# Designing a nanobody against a PilT domain protein

The target is a PilT domain protein from the Terrabacteria group of bacteria.

Target sequence: MLKVILDTSVFISALLSKNSETAPNQILARWQNGDFTLVTSPQLQEELVMVLLRKRISLDLIEDLLTNLETLAIQLQGVYQATYLDNIDPKDNIFLAAAYESKADYLVSLDNHLLSLKFYHRTQILIPSLFLQVI

Starting nanobody (VHH, 121 residues): DVQLQESGGGSVQAGGSLTLSCTASGLDFLFTLMGWYRQAPGKERELIATITASGLILYKDSVQGRFIITRDNTGDNTKSTVTLQMNRLKPEDTAVYYCNTVRLGSGKQTWGQGTRVTVSS

Computed backbone of the complex, before any changes:
């Protein structure tokens, strides 16, 4: 089963879009169908919740999302620290850290700083539309 | 279960300062967001400030620069205290202020009983 990390931007794009046919929405549907294994960590969940709160997403919707992550995703301990982006975008190191710790196959993102790496160790970094083509 | 104890409310003249405190016990605080919401009469409850265990902070725009949120965890993780220092208070800050926690793993919310803040002109 493929191990996949989703950047916060994928969740935000899916939640804010009215169109269920967008690539981010299709990816969340494929996850809920069990087509790949989602990986998360305390740091990834912290970032997700803070961004959702900034976007004024209700606490009830946030609770529903976190409950789904608790049920359907692999929970990392979050003990690895990545420093690759320290001088570029240090807040995004949490995604690289989770990718390395889990030995993830893919990291799906809309963030140009992450995408420009193309790979981080064994993890391939793809936009949502390309990720859908490989699963 | 999480237990929250709030303190620090009261009445103050415009331009004054108040400090609110919220102490949480009964959970693993490394995985809990803590923060403050407020509700003015006839209005919906709104987020004022929140802080993660790692120290990431979010403020409502209208309080940025006037309110300061800080968080102190005990070394044994049995208690966490969040403090909201409210400076240059305005009459529009009058509300009931609620301490809130969100557990990261489950998303479960816990709310304080509310602390009244009144700012007179």
């Amino acid at each position: 089963m493929l191990k996949v990390i989703l950047d916060t931007s994928v969740f935000i794009s899916a939640l804010l879009s009215k169109n269920s046919e967008t690539a981010p929405n299709q990816i969340l549907a494929r996850w809920q169908n069990g087509d790949f294994t989602l990986v998360t960590s305390p740091q990834l969940q912290e970032e997700l919740v803070m961004v959702l709160l900034r976007k004024r997403i209700s606490l009830d919707l946030i609770e529903d999302l976190l409950t789904n992550l608790e049920t359907l995703a692999i929970q990392l301990q979050g003990v690895y620290q990545a420093t690759y982006l320290d001088n570029i975008d240090p807040k995004d190191n949490i995604f690289l850290a989770a990718a390395y710790e889990s030995k993830a196959d893919y990291l799906v993102s809309l963030d140009n700083h992450l995408l420009s790496l193309k790979f981080y160790h064994r993890t391939q970094i793809l936009i949502p539309s390309l990720f859908l083509q490989v699963i | 279960d999480v237990q929250l104890q709030e303190s620090g409310g009261g009445s103050v003249q415009a331009g004054g300062s108040l400090t609110l405190s919220c102490t949480a016990s009964g959970l693993d605080f490394l995985f809990t967001l803590m923060g403050w919401y407020r509700q003015a009469p006839g209005k919906e409850r709104e987020l004022i400030a929140t802080i993660t265990a790692s120290g990431l902070i979010l403020y409502k725009d209208s309080v940025q620069g006037r309110f300061i949120i800080t968080r102190d965890n005990t070394g044994d993780n049995t208690k966490s205290t969040v403090t909201l220092q409210m400076n240059r208070l305005k009459p529009e800050d009058t509300a009931v202020y609620y301490c809130n926690t969100v557990r990261l793993g489950s998303g479960k919310q816990t709310w304080g009983q509310g602390t009244r803040v009144t700012v007179s002109s």

The site is mostly helical. Its nonpolar residues include P42, V49, M50, L53 and L59, set among polar and charged ones such as Q45, E46, R54, E63 and T67. Numbering runs sequentially along each chain and follows no antibody scheme.

Nothing here has been tested at the bench: all structures and effects on binding are computed. Each step makes one or more swaps in the nanobody and compares the result with the parent, the best design up to that point.

## Step 1: L58Y

With L58Y, in CDR2, the nanobody is predicted to bind more weakly. Leucine packs against the target's L53 and R54, whereas tyrosine keeps only R54. Farther away, binder Q109 loses its hydrogen bond to target D60. In this parent, the flat ring may fit less well than the branched leucine. The swap is dropped.

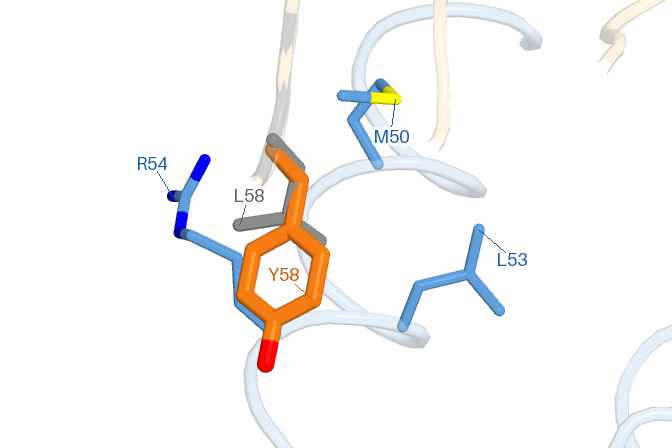
L58Y beside target M50, L53 and R54, with the old side chain gray, the new one orange and target residues blue. Here and below, any dashes link polar atoms that lie close in one sampled model; only those that persist from model to model count as bonds in the text.

## Step 2: S106W

The CDR3 swap S106W is expected to reduce affinity sharply, so the parent stays. Serine hydrogen-bonds through its backbone to target T67, but the tryptophan variant has no reliable bound pose. A backbone bond needs close approach, which a bulky indole could plausibly prevent.

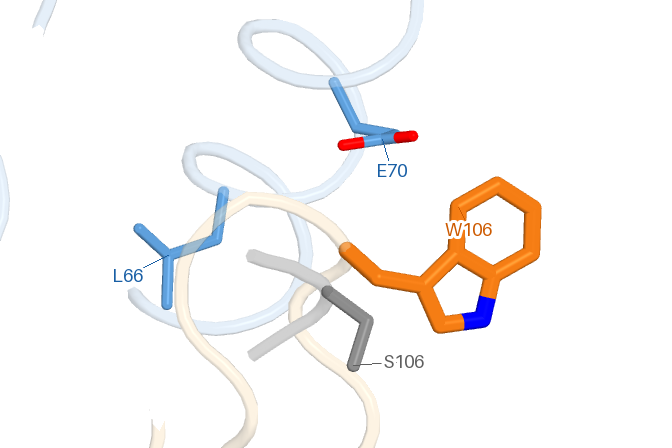
S106W with target L66 and E70.

## Step 3: T50S

T50S, in CDR2, leaves predicted affinity about the same and is not kept. Serine rests against target M50 as threonine does, although binder L33 loses contact with target V49. Threonine's extra methyl group appears to matter little here.

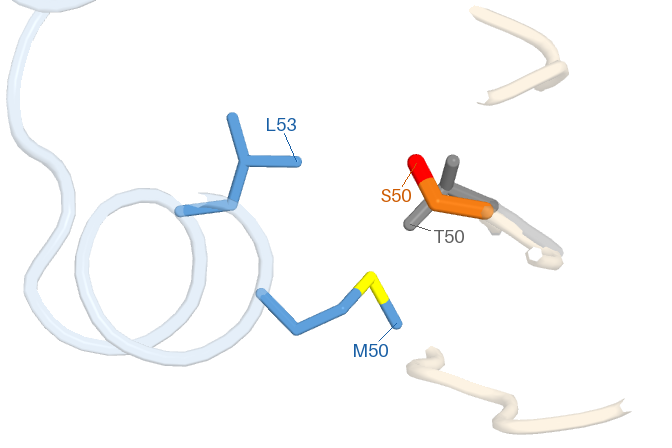
T50S near target M50 and L53.

## Step 4: Q109I

Swapping in Q109I, in CDR3, makes little difference to predicted binding. Glutamine packs on target L59 and hydrogen-bonds to its backbone, as well as to D60 and E63. Isoleucine gives up those bonds and simply lies against L59 and E63. Exposed hydrogen bonds compete with water, which may be why nonpolar contact can replace them. The parent keeps glutamine.

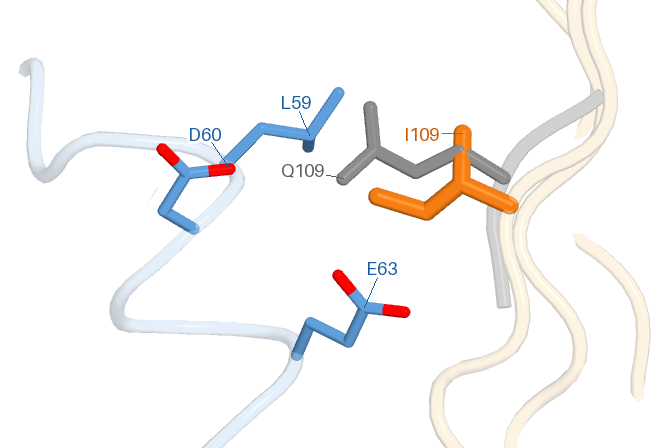
Q109I alongside target L59, D60 and E63.

## Step 5: F31D + L58Q

Together, F31D + L58Q are expected to reduce affinity, and neither is retained. In CDR1, phenylalanine covers target P42, while aspartate finds no lasting partner. Glutamine at 58 exchanges leucine's packing on target L53 and R54 for contact with M50 and hydrogen bonds to R54 and the M50 backbone.

Elsewhere, binder L104 gains a backbone bond to target Q45, but the binder's L33 and Q109 lose their links to target V49 and D60, respectively. Binder K60 also approaches the like-charged target R56. Lost nonpolar contact may outweigh the new bonds, though the two swaps cannot be judged separately.

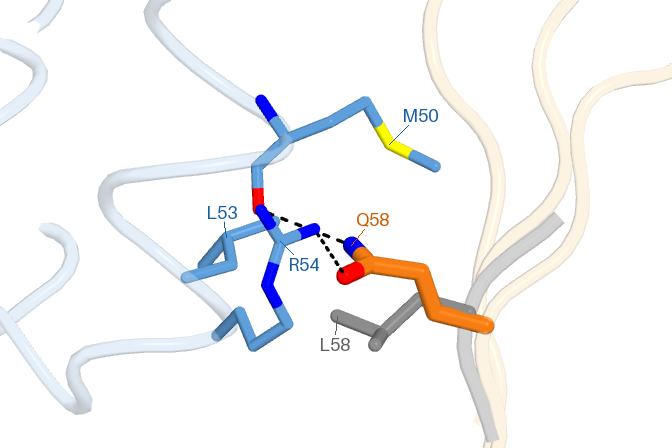
L58Q with target M50, L53 and R54.

## Step 6: A53H + G107T

The variant A53H + G107T is predicted to bind far more weakly and is discarded. In the parent, A53 in CDR2 only grazes target E46, and G107 in CDR3 only brushes target E63 and L66. With both enlarged, no dependable pose emerges. Light contact need not mean spare room, and either swap could be responsible.

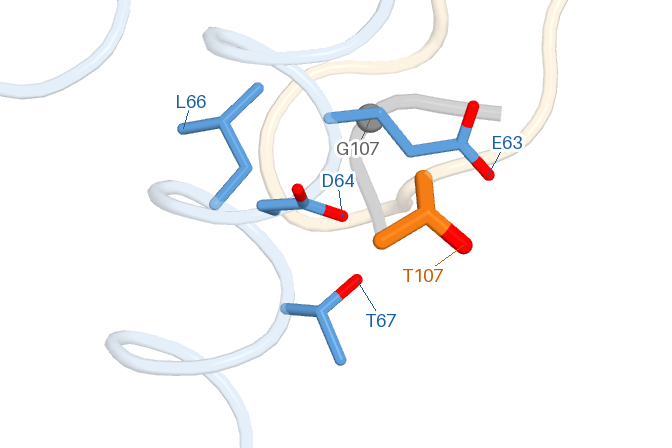
G107T laid onto the parent's pose, with target E63, D64, L66 and T67.

## Step 7: L56F

L56F, in CDR2, is expected to reduce affinity. Leucine is at the edge of contact with target E46 and M50, and phenylalanine packs properly against M50. However, binder Q109 loses its bond to target D60. These contacts do not clearly explain the decline. Leucine stays.

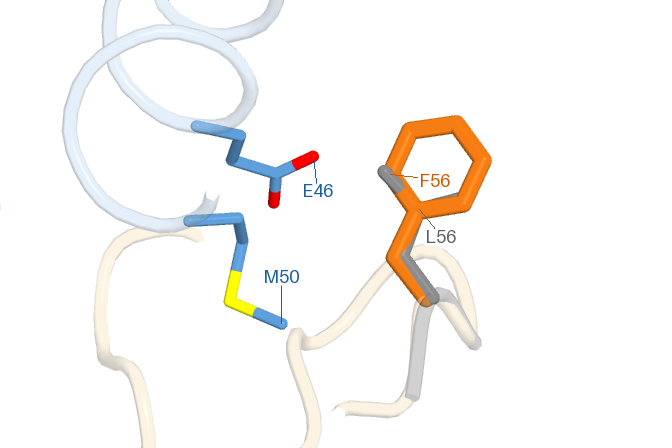
L56F next to target E46 and M50.

## Step 8: L56F + I57V

With L56F + I57V in CDR2, the design is predicted to bind much more weakly than the parent. F56 again meets target M50, which position 57 hardly reaches as either isoleucine or valine. Binder S54 now loses its hydrogen bond to target E46. Since the drop exceeds that of L56F alone, I57V seems to add harm in this combination, perhaps by shifting the loop. Both are dropped.

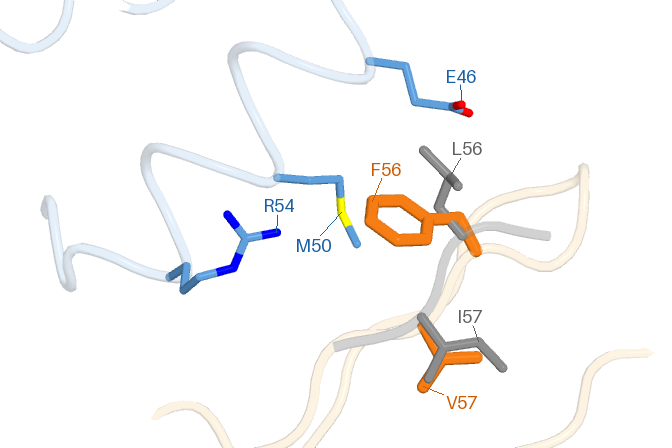
L56F + I57V with target E46, M50 and R54.

## Step 9: L33V

The CDR1 swap L33V is expected to enhance affinity, and this design becomes the parent. Both leucine and valine pack against target V49, so the contacts alone do not account for the gain. One possibility is that the shorter side chain keeps the nonpolar contact while letting the surfaces settle together more easily.

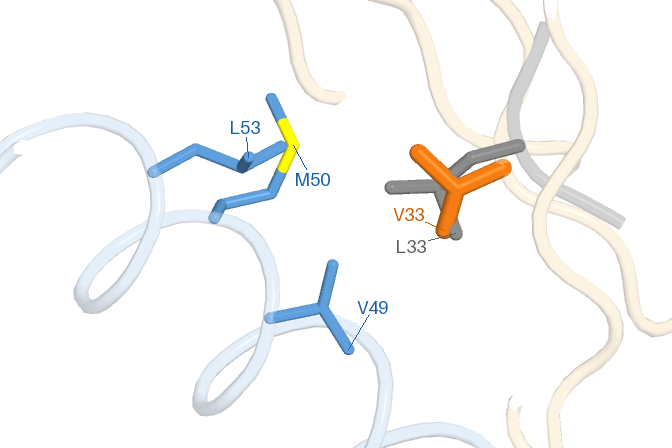
L33V facing target V49, M50 and L53.

## Step 10: G107N

G107N, in CDR3, is expected to reduce affinity greatly and is set aside. Glycine skims target E63 and L66, while the asparagine variant cannot be placed with confidence. Glycine takes little space and permits unusual backbone angles. A need for either property would fit both this result and the pair containing G107T.

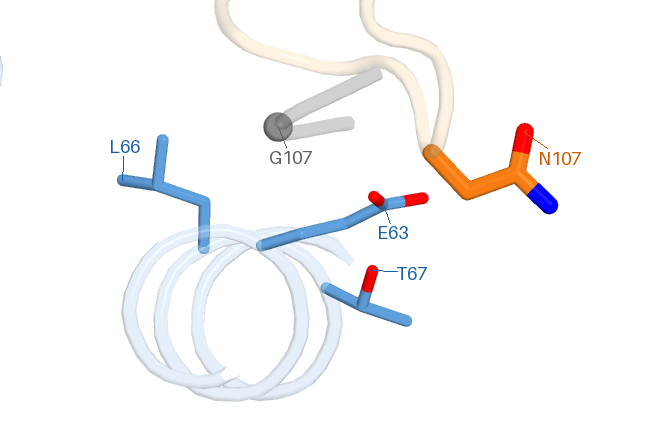
G107N laid onto the parent's pose, with target E63, L66 and T67.

## Step 11: Q109H

Predicted affinity is essentially unchanged by Q109H, so the parent stands. Here glutamine packs on target L59 and hydrogen-bonds to D60 and E63. Histidine keeps the L59 contact and the E63 bond but only rests against D60, and binder Y37 loses touch with L59. As with isoleucine, this CDR3 position seems tolerant of side chains that still reach L59.

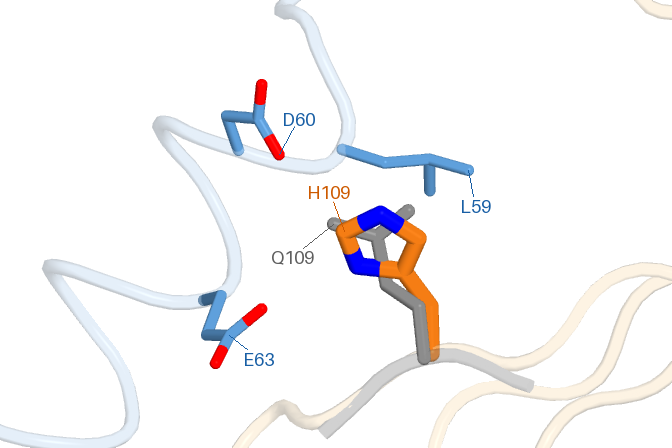
Q109H with target L59, D60 and E63.

## Step 12: G105R

Carrying G105R in CDR3, the nanobody is predicted to bind more tightly. Glycine's backbone hydrogen bond to target Q45 gives way to one from binder L104, while arginine reaches out to pack on target Q75. Binder V33 gains contact with target M50 as binder T50 loses it, and binder L56 settles against target E46.

No salt bridge appears, so the benefit may come from arginine's reach and these adjustments. The parent is now L33V + G105R.

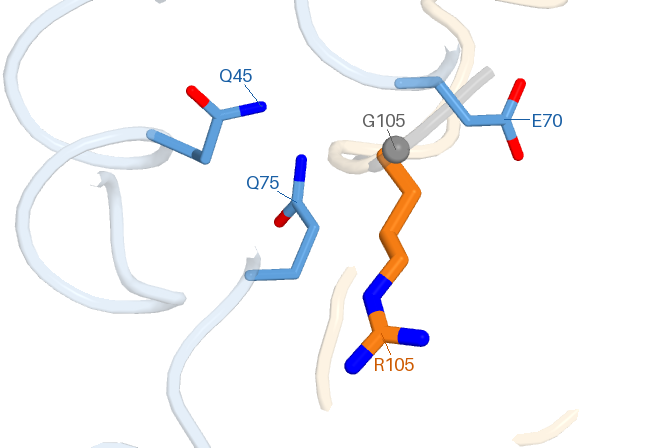
G105R among target Q45, E70 and Q75.

## Step 13: T52K + L104P

T52K + L104P is expected to reduce affinity severely, and the parent stays. T52, in CDR2, hydrogen-bonds to target E46 and packs on E46 and M50. L104, in CDR3, lies across target Q45, E46 and V49, with a backbone bond to Q45. The variant has no trustworthy pose. Lysine may be too long despite its complementary charge, and proline restricts the backbone and lacks an amide hydrogen. Either could be the cause.

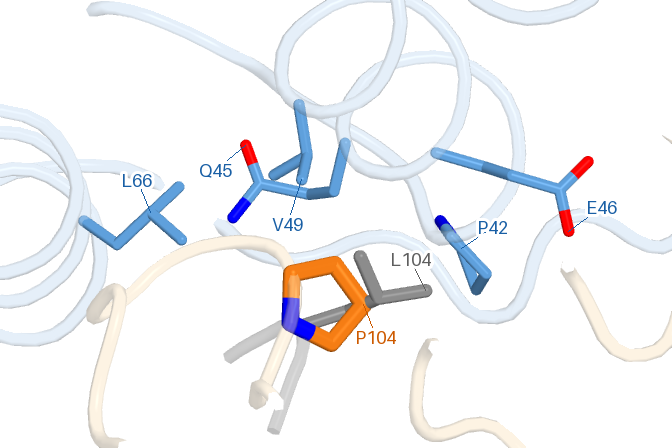
L104P laid onto the parent's pose, with target P42, Q45, E46, V49 and L66.

## Step 14: G107N

On the parent containing R105, G107N is again predicted to bind far more weakly and is not kept. Glycine's faint contact with target E63 and L66 gives way to an uncertain pose, as before. The nearby arginine apparently does nothing to accommodate asparagine.

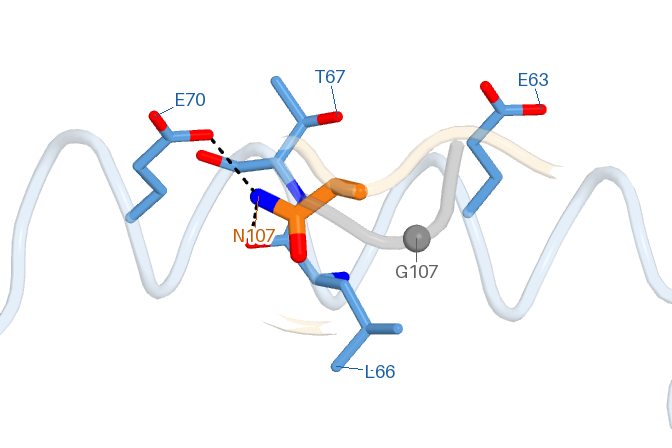
G107N near target E63, L66, T67 and E70.

## Step 15: T52S + L58Y

The CDR2 pair T52S + L58Y is expected to enhance affinity, and both swaps are kept. Serine preserves threonine's hydrogen bond to target E46 and its packing on E46 and M50. Tyrosine again holds target R54 and gives up L53. Binder T50 regains target M50, and binder S54 adds a backbone bond to E46. Against this, binder Q109 loses its bond to target E63, and binder K60 nears target R56.

L58Y alone was unfavorable in the starting design. The smaller serine may let the loop accommodate it, but the parent has also changed, so neither swap can be given the credit.

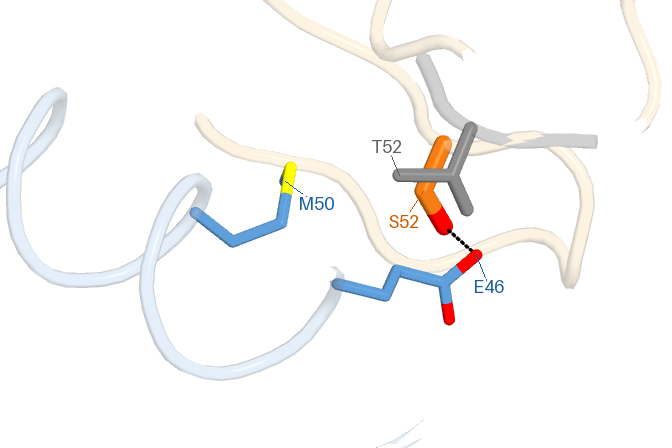
T52S beside target E46 and M50.

## The resulting design

The best design is L33V + T52S + L58Y + G105R. It is predicted to bind far more tightly than the starting nanobody, with a confidently modelled interface.

Final sequence: DVQLQESGGGSVQAGGSLTLSCTASGLDFLFTVMGWYRQAPGKERELIATISASGLIYYKDSVQGRFIITRDNTGDNTKSTVTLQMNRLKPEDTAVYYCNTVRLRSGKQTWGQGTRVTVSS

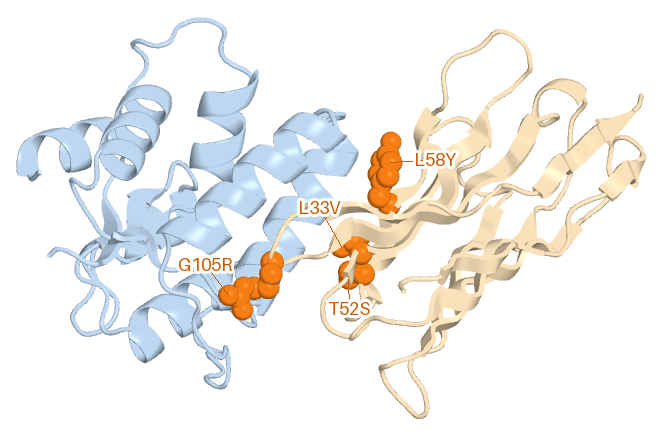
The whole final complex, with the target pale blue, the binder pale orange and side chains that differ from the start as orange spheres.

## What this target wants from a binder

The predictions favor compact side chains over the target's V49 and M50, where binder V33, T50, L56, V102 and L104 provide the packing. Around them, binder F31 covers target P42, L47 meets target L53, and Y37, Q109 and W111 gather on target L59. Position 109 accepts glutamine, isoleucine or histidine about equally.

At target E46, the favored design uses small hydroxyl side chains, binder S52 and S54. Its CDR3 makes backbone hydrogen bonds from L104 to target Q45 and from S106 to target T67, while the long R105 reaches target Q75. Tyrosine at binder position 58, against target R54, is supported only alongside the other retained swaps.

The predictions argue for keeping glycine at binder position 107 and against tryptophan at 106 or phenylalanine at 56. F31D, A53H, T52K and L104P deserve caution, though each was tried only in a pair. Throughout, added bulk or extra hydrogen bonds are no guarantee of tighter predicted binding.